# Side-chain replacements in a nanobody against holo-[acyl-carrier-protein] synthase

An arginine on a helix of this clostridial holo-[acyl-carrier-protein] synthase lay within reach of all three binding loops (CDRs) of the starting nanobody. Nearby were a hydrophobic patch and a polar cluster containing acidic residues. All structures and binding effects described here were inferred by computation, not observed.

Target sequence: MIYGIGVDTTSVSRIEKSMKSDSFMRRVFGADELCMFEKKNYSAETVAANFAAKEALSKALGCGIMGFSLCEAQALRGENGVPYYKLSGKLEETIKEKKLRCLLSLTHEGGFATAFAVLEEEEN

Starting nanobody: QVQLVESGGGLVQVGGSLRLSCVVSGSLFDLYFIGWYRQAPGKRREMVADIGVEGDTEYAGSVKGRFTISRDNAKKTSYLQMNNVKPEDTGVYYCRLGISTSYWGQGTQVTVSS

Modelled complex:
């Protein structure tokens, strides 16, 4: 059963400006995300998609952007480029307690990146 | 949990000056863009000024050279200094925080009188 859904569209140009801040990059993104960005030469589209993924998740949880530390929700890519969440900290505990599975889809076009998050109830 | 509170609005004479303040609650202030928007009666809300995390600014053409946006991250506060105000500057001024999702204040009224 669907617990919640969230969508976010993020301006690549605003992210490009924010990327100039070391504090922004280190406080918003987790270590695995920063490693991935380095391998992709810090593509602003990729960074914007990952930022959008965090906002989409907060909307799906219904907690708003203040409900968890942004770096606790890492958006990563699997073998076929399929995006997924890697959760940590209090966010991970909340998701486990609620018995939820987090799904992620990403795209970017025309100077915007969009993330769609689905929270699904796990069957025990 | 994010709250934005504008203050400093009021009546000001043409050619005068006024300083608006926006205090933001929460730990995300210094990670996001903060901006000022205004809405005149019967018109759409329009961007007035915007300031990024590194202090880069953008202004509407109608206020460039007269208004100055700033931010004080220690106080979680943005300021809009309005100089040489004109009748067309009359409206409700709103503070905005965010990159993609917008978080808005309640607004503060500015009225320019001749």
């Amino acid at each position: 059963m669907i617990y919640g859904i969230g969508v976010d569209t993020t301006s690549v140009s605003r992210i490009e400006k924010s990327m100039k801040s070391d504090s922004f990059m280190r406080r918003v993104f987790g270590a695995d995300e920063l490693c991935m960005f380095e391998k992709k030469n810090y593509s602003a589209e990729t960074v914007a998609a990952n930022f959008a993924a965090k906002e989409a998740l907060s909307k799906a949880l219904g907690c708003g952007i203040m409900g968890f530390s942004l770096c606790e929700a890492q958006a990563l890519r699997g073998e076929n480029g399929v995006p997924y969440y890697k959760l940590s900290g209090k966010l991970e505990e909340t998701i486990k307690e609620k018995k939820l599975r987090c799904l992620l889809s990403l795209t970017h076009e025309g100077g915007f990146a969009t993330a769609f998050a689905v929270l699904e109830e796990e069957e025990n | 949990q994010v709250q934005l509170v504008e203050s400093g609005g009021g009546l000001v004479q043409v050619g005068g000056s006024l300083r608006l303040s926006c205090v933001v609650s929460g730990s995300l202030f210094d990670l996001y863009f903060i901006g000022w928007y205004r809405q005149a009666p019967g018109k759409r809300r329009e961007m007035v000024a915007d300031i990024g995390v590194e202090g880069d600014t953008e202004y509407a053409g109608s206020v460039k050279g007269r208004f100055t946006i700033s931010r004080d991250n220690a106080k979680k506060t943005s300021y809009l200094q309005m100089n040489n105000v004109k009748p067309e500057d009359t409206g409700v001024y709103y503070c905005r925080l965010g990159i993609s999702t917008s978080y808005w204040g309640q607004g503060t009224q500015v009225t320019v009188s001749s």

Residues are numbered sequentially along each chain, without an antibody scheme. That arginine was the target's R14. Every replacement was made in the nanobody, and each candidate was compared with the parent, the best design up to that point.

## CDR3 and its neighbours

The first candidate was R96L+I99R+S100Y. In CDR3, R96 had sat near the like-charged target R14, I99 had rested against I15, F24 and F51, and S100 had hydrogen-bonded to D8 and E55. The set was predicted to be very harmful, and no reliable binding mode emerged. Putting a charge into the hydrophobic patch may have contributed.

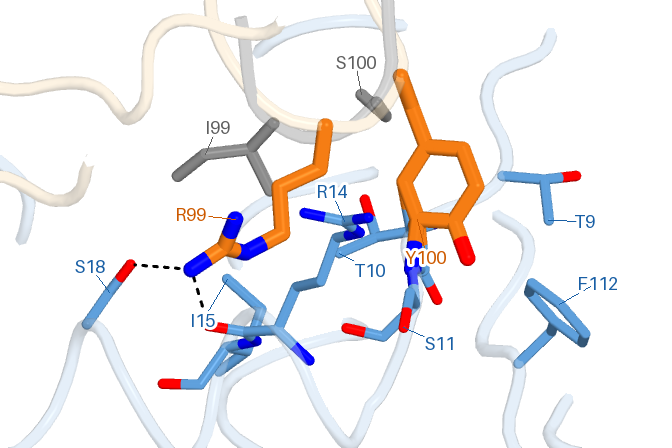
S100Y and I99R near target T10, R14 and I15, with old side chains gray, new ones orange and target residues blue. Only one of the repeated predictions is pictured each time, with dashes for its possible hydrogen bonds; the text counts only contacts that most of the models share.

Next came L31Y+S100H+T101K. L31 in CDR1 had contacted target F24 and R27, while S100 and T101 had hydrogen-bonded to D8 and E55, with T101 also reaching K59. This candidate underperformed badly in silico and could not be placed with confidence. All the new side chains were larger, so crowding was plausible.

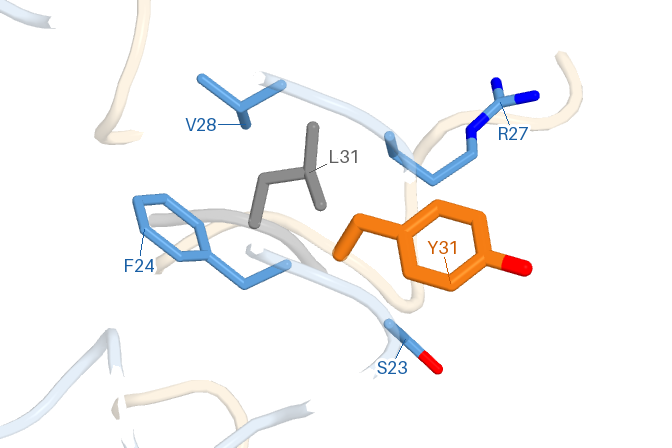
L31Y beside target F24, R27 and V28.

E54Q+D56N+T101Y altered that threonine along with CDR2, where E54 had lain against target K20 and S21 and D56 had grazed K17. A sharp reduction in affinity was expected, and the binding geometry was uncertain. Either removing negative charge near the lysines or forcing a ring into the polar cluster could have been responsible.

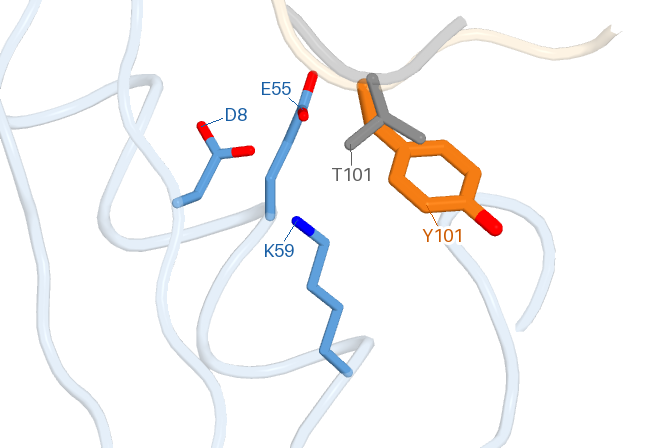
T101Y among target D8, E55 and K59.

## The lysine-bearing helix and the rim

E54D shortened the acid beside target K20 and S21. It was predicted to be harmless, with no clear benefit. The aspartate formed a salt bridge with K20, but such pairs often add little at a surface, where water competes for both charges. The parent was retained.

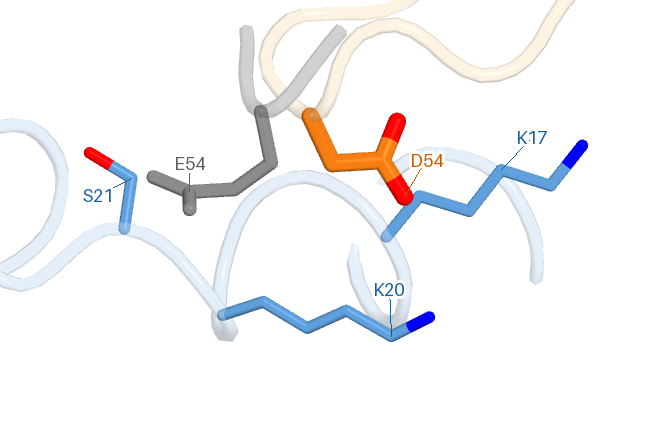
E54D near target K17, K20 and S21.

In L28F+F33Y+D50H, the original L28 had leaned on target I65 and M66, F33 had lain against R14 and K17, and D50 had formed a salt bridge with R14. The candidate underperformed severely in silico, leaving no trustworthy complex. Losing the charge partner of R14 was one possible cause, though it was not tested alone.

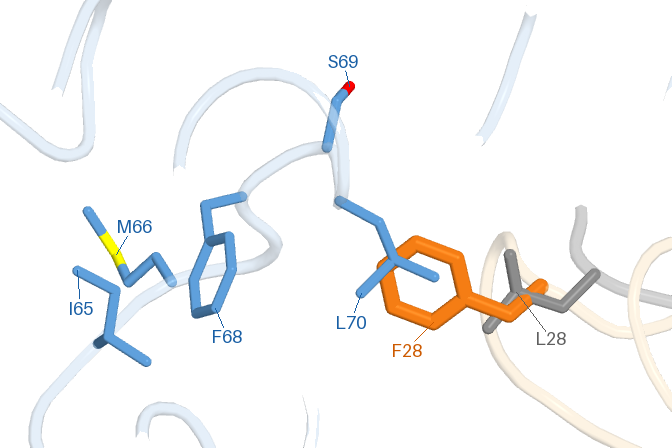
L28F next to target I65, M66 and L70.

## The strand and the helical face

S100T added a methyl group to the serine that bonded to target D8 and E55 and touched T10. This replacement was expected to reduce affinity. The threonine lay against T9, T10 and S11 without the serine's hydrogen bonds. Nanobody T101 lost its bond to E55, while Y32 and Y103 gained bonds to it. The branched side chain probably shifted a closely fitted loop.

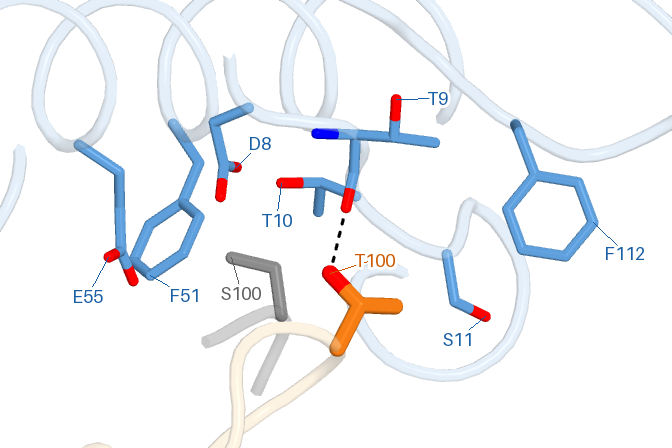
S100T near target D8, T9, T10 and E55.

F33K exchanged the CDR1 ring lying against target R14 and K17 for a lysine. It was predicted to be highly harmful, and the nanobody had no dependable placement. The likely reason was that a flat surface, suited to the hydrocarbon stems of those residues, had become a charge that repelled them.

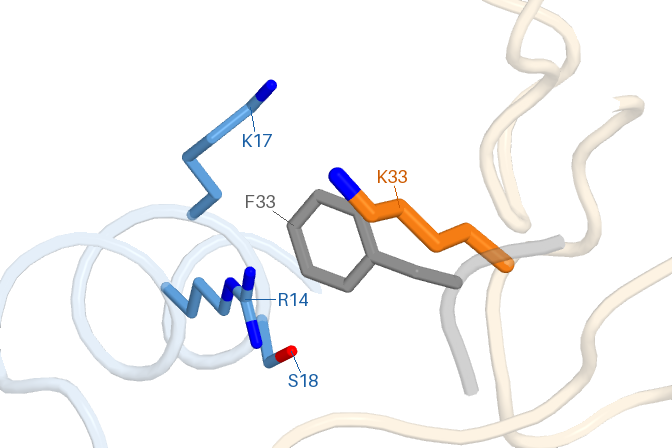
F33K facing target R14, K17 and S18.

G26S gave a side chain to a CDR1 glycine that only brushed target M66. The candidate outperformed the parent in silico and took its place. Serine touched M66 just as lightly, so its contacts did not explain the gain. It may have restricted the loop's flexibility.

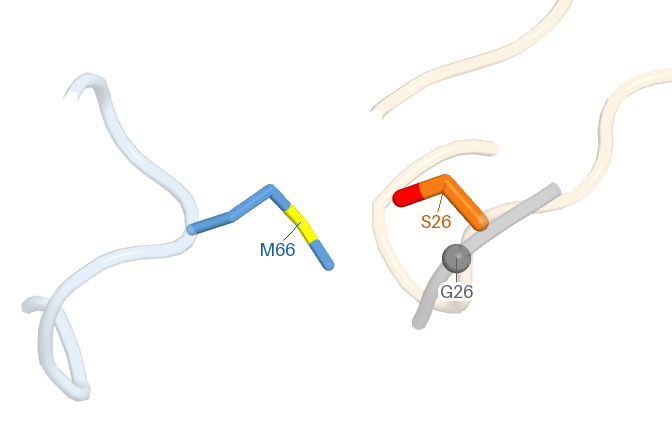
G26S beside target M66.

On this new parent, I99V trimmed the isoleucine that nestled against target I15, F24 and F51 and made a backbone hydrogen bond to R14. The change was predicted to be harmful. Valine kept I15 and F51 but lost F24 and the backbone bond, and a salt bridge from nanobody D56 to K20 also disappeared. The patch apparently needed isoleucine's extra reach.

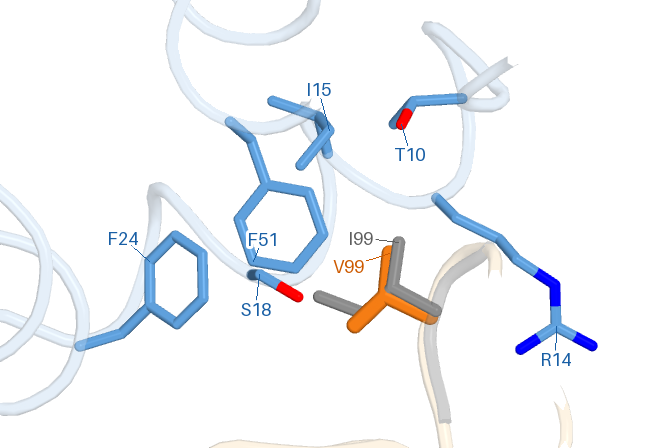
I99V against target I15, F24 and F51.

D56E+G98Q+S100T followed. D56 had paired with target K20, G98 had skimmed R14, and S100 now hydrogen-bonded to D8 and T10. Affinity was expected to fall steeply, and no convincing arrangement was found. S100T had already been unfavorable alone, and a glutamine may have found little room where glycine had been.

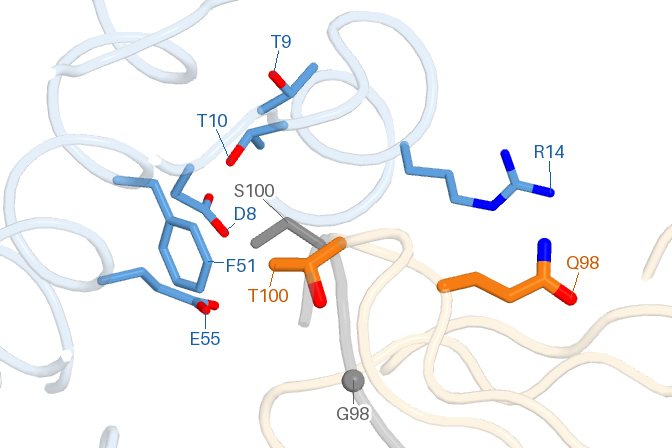
S100T and G98Q near target D8, T10, R14 and E55.

## Around the target's R14 and S18

The next candidate combined F33W+V53Q+Y103W. F33 had covered target R14 and K17, V53 in CDR2 had made only glancing contact with S18 and S21, and Y103 in CDR3 had rested on I65. The combination was expected to enhance affinity and became the parent.

W33 kept the ring's contacts and added a hydrogen bond to S18, Q53 also bonded to S18, and W103 stayed on I65. Nanobody E58 gained salt bridges with R14 and K17, and D50 settled against R14, while CDR1 gave up contacts with I65 and F24 and a salt bridge to R27. A better fit along the helix probably outweighed those losses, although no single replacement could take the credit.

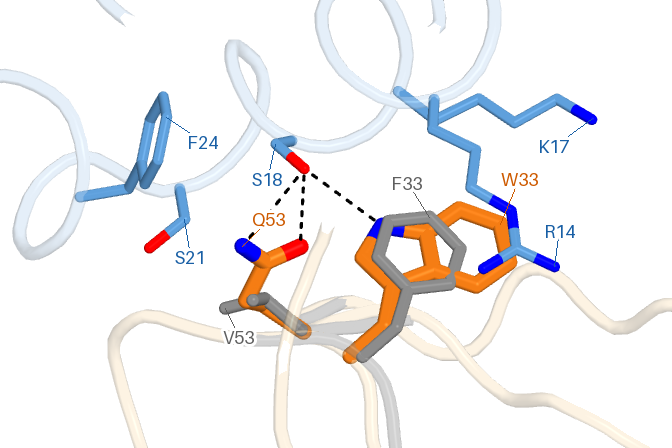
F33W and V53Q beside target R14, K17 and S18.

L28V+W33F+E54D was built on that design. L28 now hardly reached target R27, W33 engaged R14, K17 and S18, and E54 lay against K20 and S21. The candidate underperformed by a wide margin in silico. V28 met M66 and D54 paired with K20, but F33 could not bond to S18. Nanobody D50, D56 and E58 also lost contacts with R14 or K17. Since E54D had been neutral earlier, the smaller ring was a reasonable suspect.

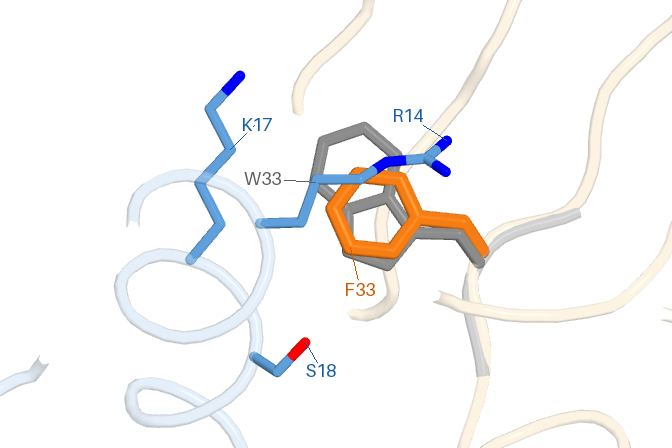
W33F near target R14, K17 and S18.

L28E placed an acid where leucine had just grazed target R27. The prediction was that this was harmless, without being helpful, and the parent stayed. Glutamate remained only loosely in touch with R27 and M66. Nanobody D30 gained bonds to S23 and R27, while L31 lost V28 and Y32 traded F51 for M66, changes that may have balanced out.

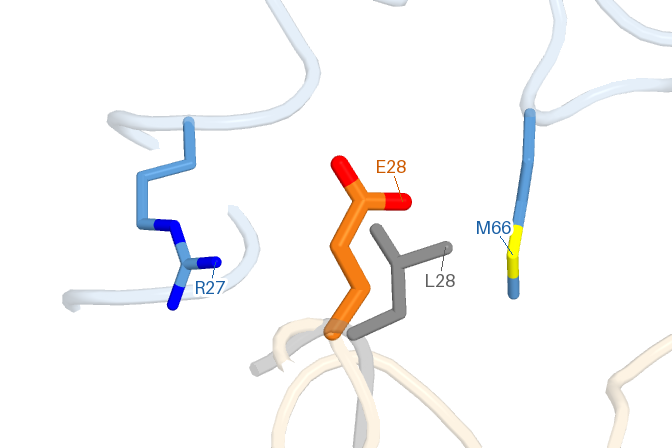
L28E near target R27 and M66.

In L31F+W33F+Q53P, the original L31 had contacted target R27 and V28, and both W33 and Q53 had hydrogen-bonded to S18. These replacements were expected to reduce affinity greatly. F31 lay against F24 and R27, but neither F33 nor P53 bonded to S18. The same D50, D56 and E58 contacts vanished as in the previous W33F candidate, suggesting that tryptophan helped organize this region.

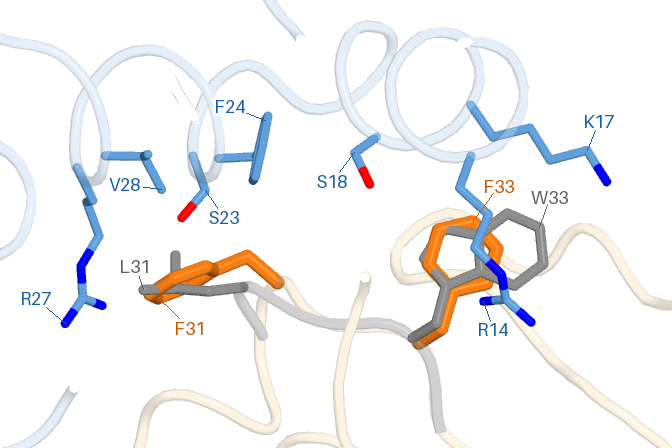
L31F and W33F near target R14, K17, S18, F24 and R27.

Q53N shortened the amide bonded to target S18 by one carbon. Despite the similar chemistry, it was predicted to be very harmful. Asparagine still hydrogen-bonded to S18, including its backbone, and nanobody D30 and L31 regained contacts with R27 and F24. The contacts did not account for this result.

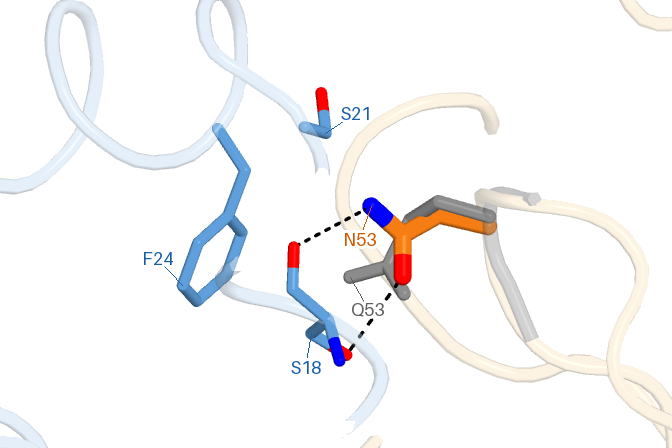
Q53N beside target S18, S21 and F24.

## The target's E55

T101V swapped a hydroxyl for a methyl on the CDR3 threonine that hydrogen-bonded to target E55. Affinity was expected to stay about the same, and the replacement was not carried forward. Valine simply rested against E55, which suggested that compact shape mattered more here than the hydrogen bond.

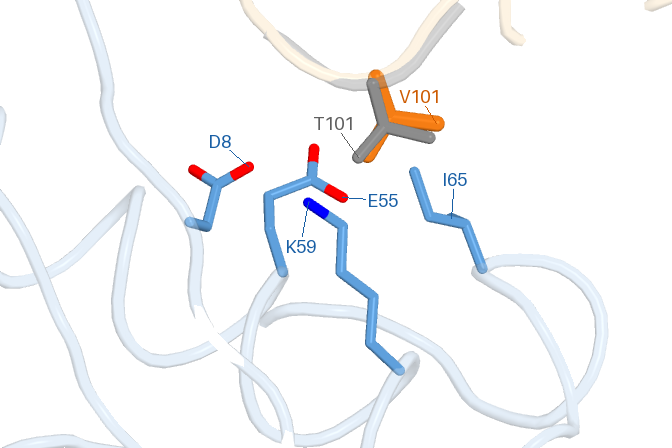
T101V among target D8, E55, K59 and I65.

## What the predictions favor at this site

The best design overall carried G26S+F33W+V53Q+Y103W. It far outperformed the starting nanobody in silico, and its interface was modelled with confidence.

Final nanobody: QVQLVESGGGLVQVGGSLRLSCVVSSSLFDLYWIGWYRQAPGKRREMVADIGQEGDTEYAGSVKGRFTISRDNAKKTSYLQMNNVKPEDTGVYYCRLGISTSWWGQGTQVTVSS

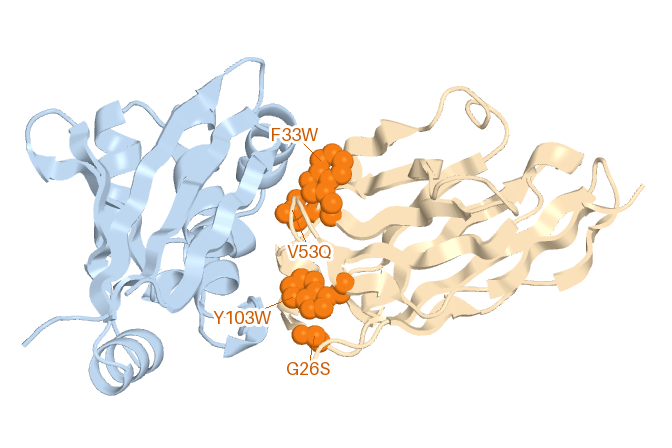
The final complex, with the target pale blue, the nanobody pale orange and side chains that differ from the start as orange spheres.

Along the target's R14, K17, S18 and K20, the predictions favored a broad ring able to donate a hydrogen bond at nanobody position 33 and glutamine at 53. Acids at 50, 56 and 58 supplied the salt bridges. Lysine at 33 and asparagine at 53 were strongly disfavored, as were both combinations that restored phenylalanine at 33.

In CDR3, the predictions favored isoleucine over valine at 99 to span target I15, F24 and F51, and serine over threonine at 100 beside D8 and T10. Position 101 accepted either threonine or valine, and tryptophan at 103 covered I65. Every combination with a bulky residue at 100 or 101 fared poorly.

At the edges, serine was preferred to glycine at 26, while glutamate at 28 and aspartate at 54 made little difference. The models thus favored keeping the CDR3 tip closely fitted, matching the basic helix with a ring and acids, and avoiding added positive charge beside it.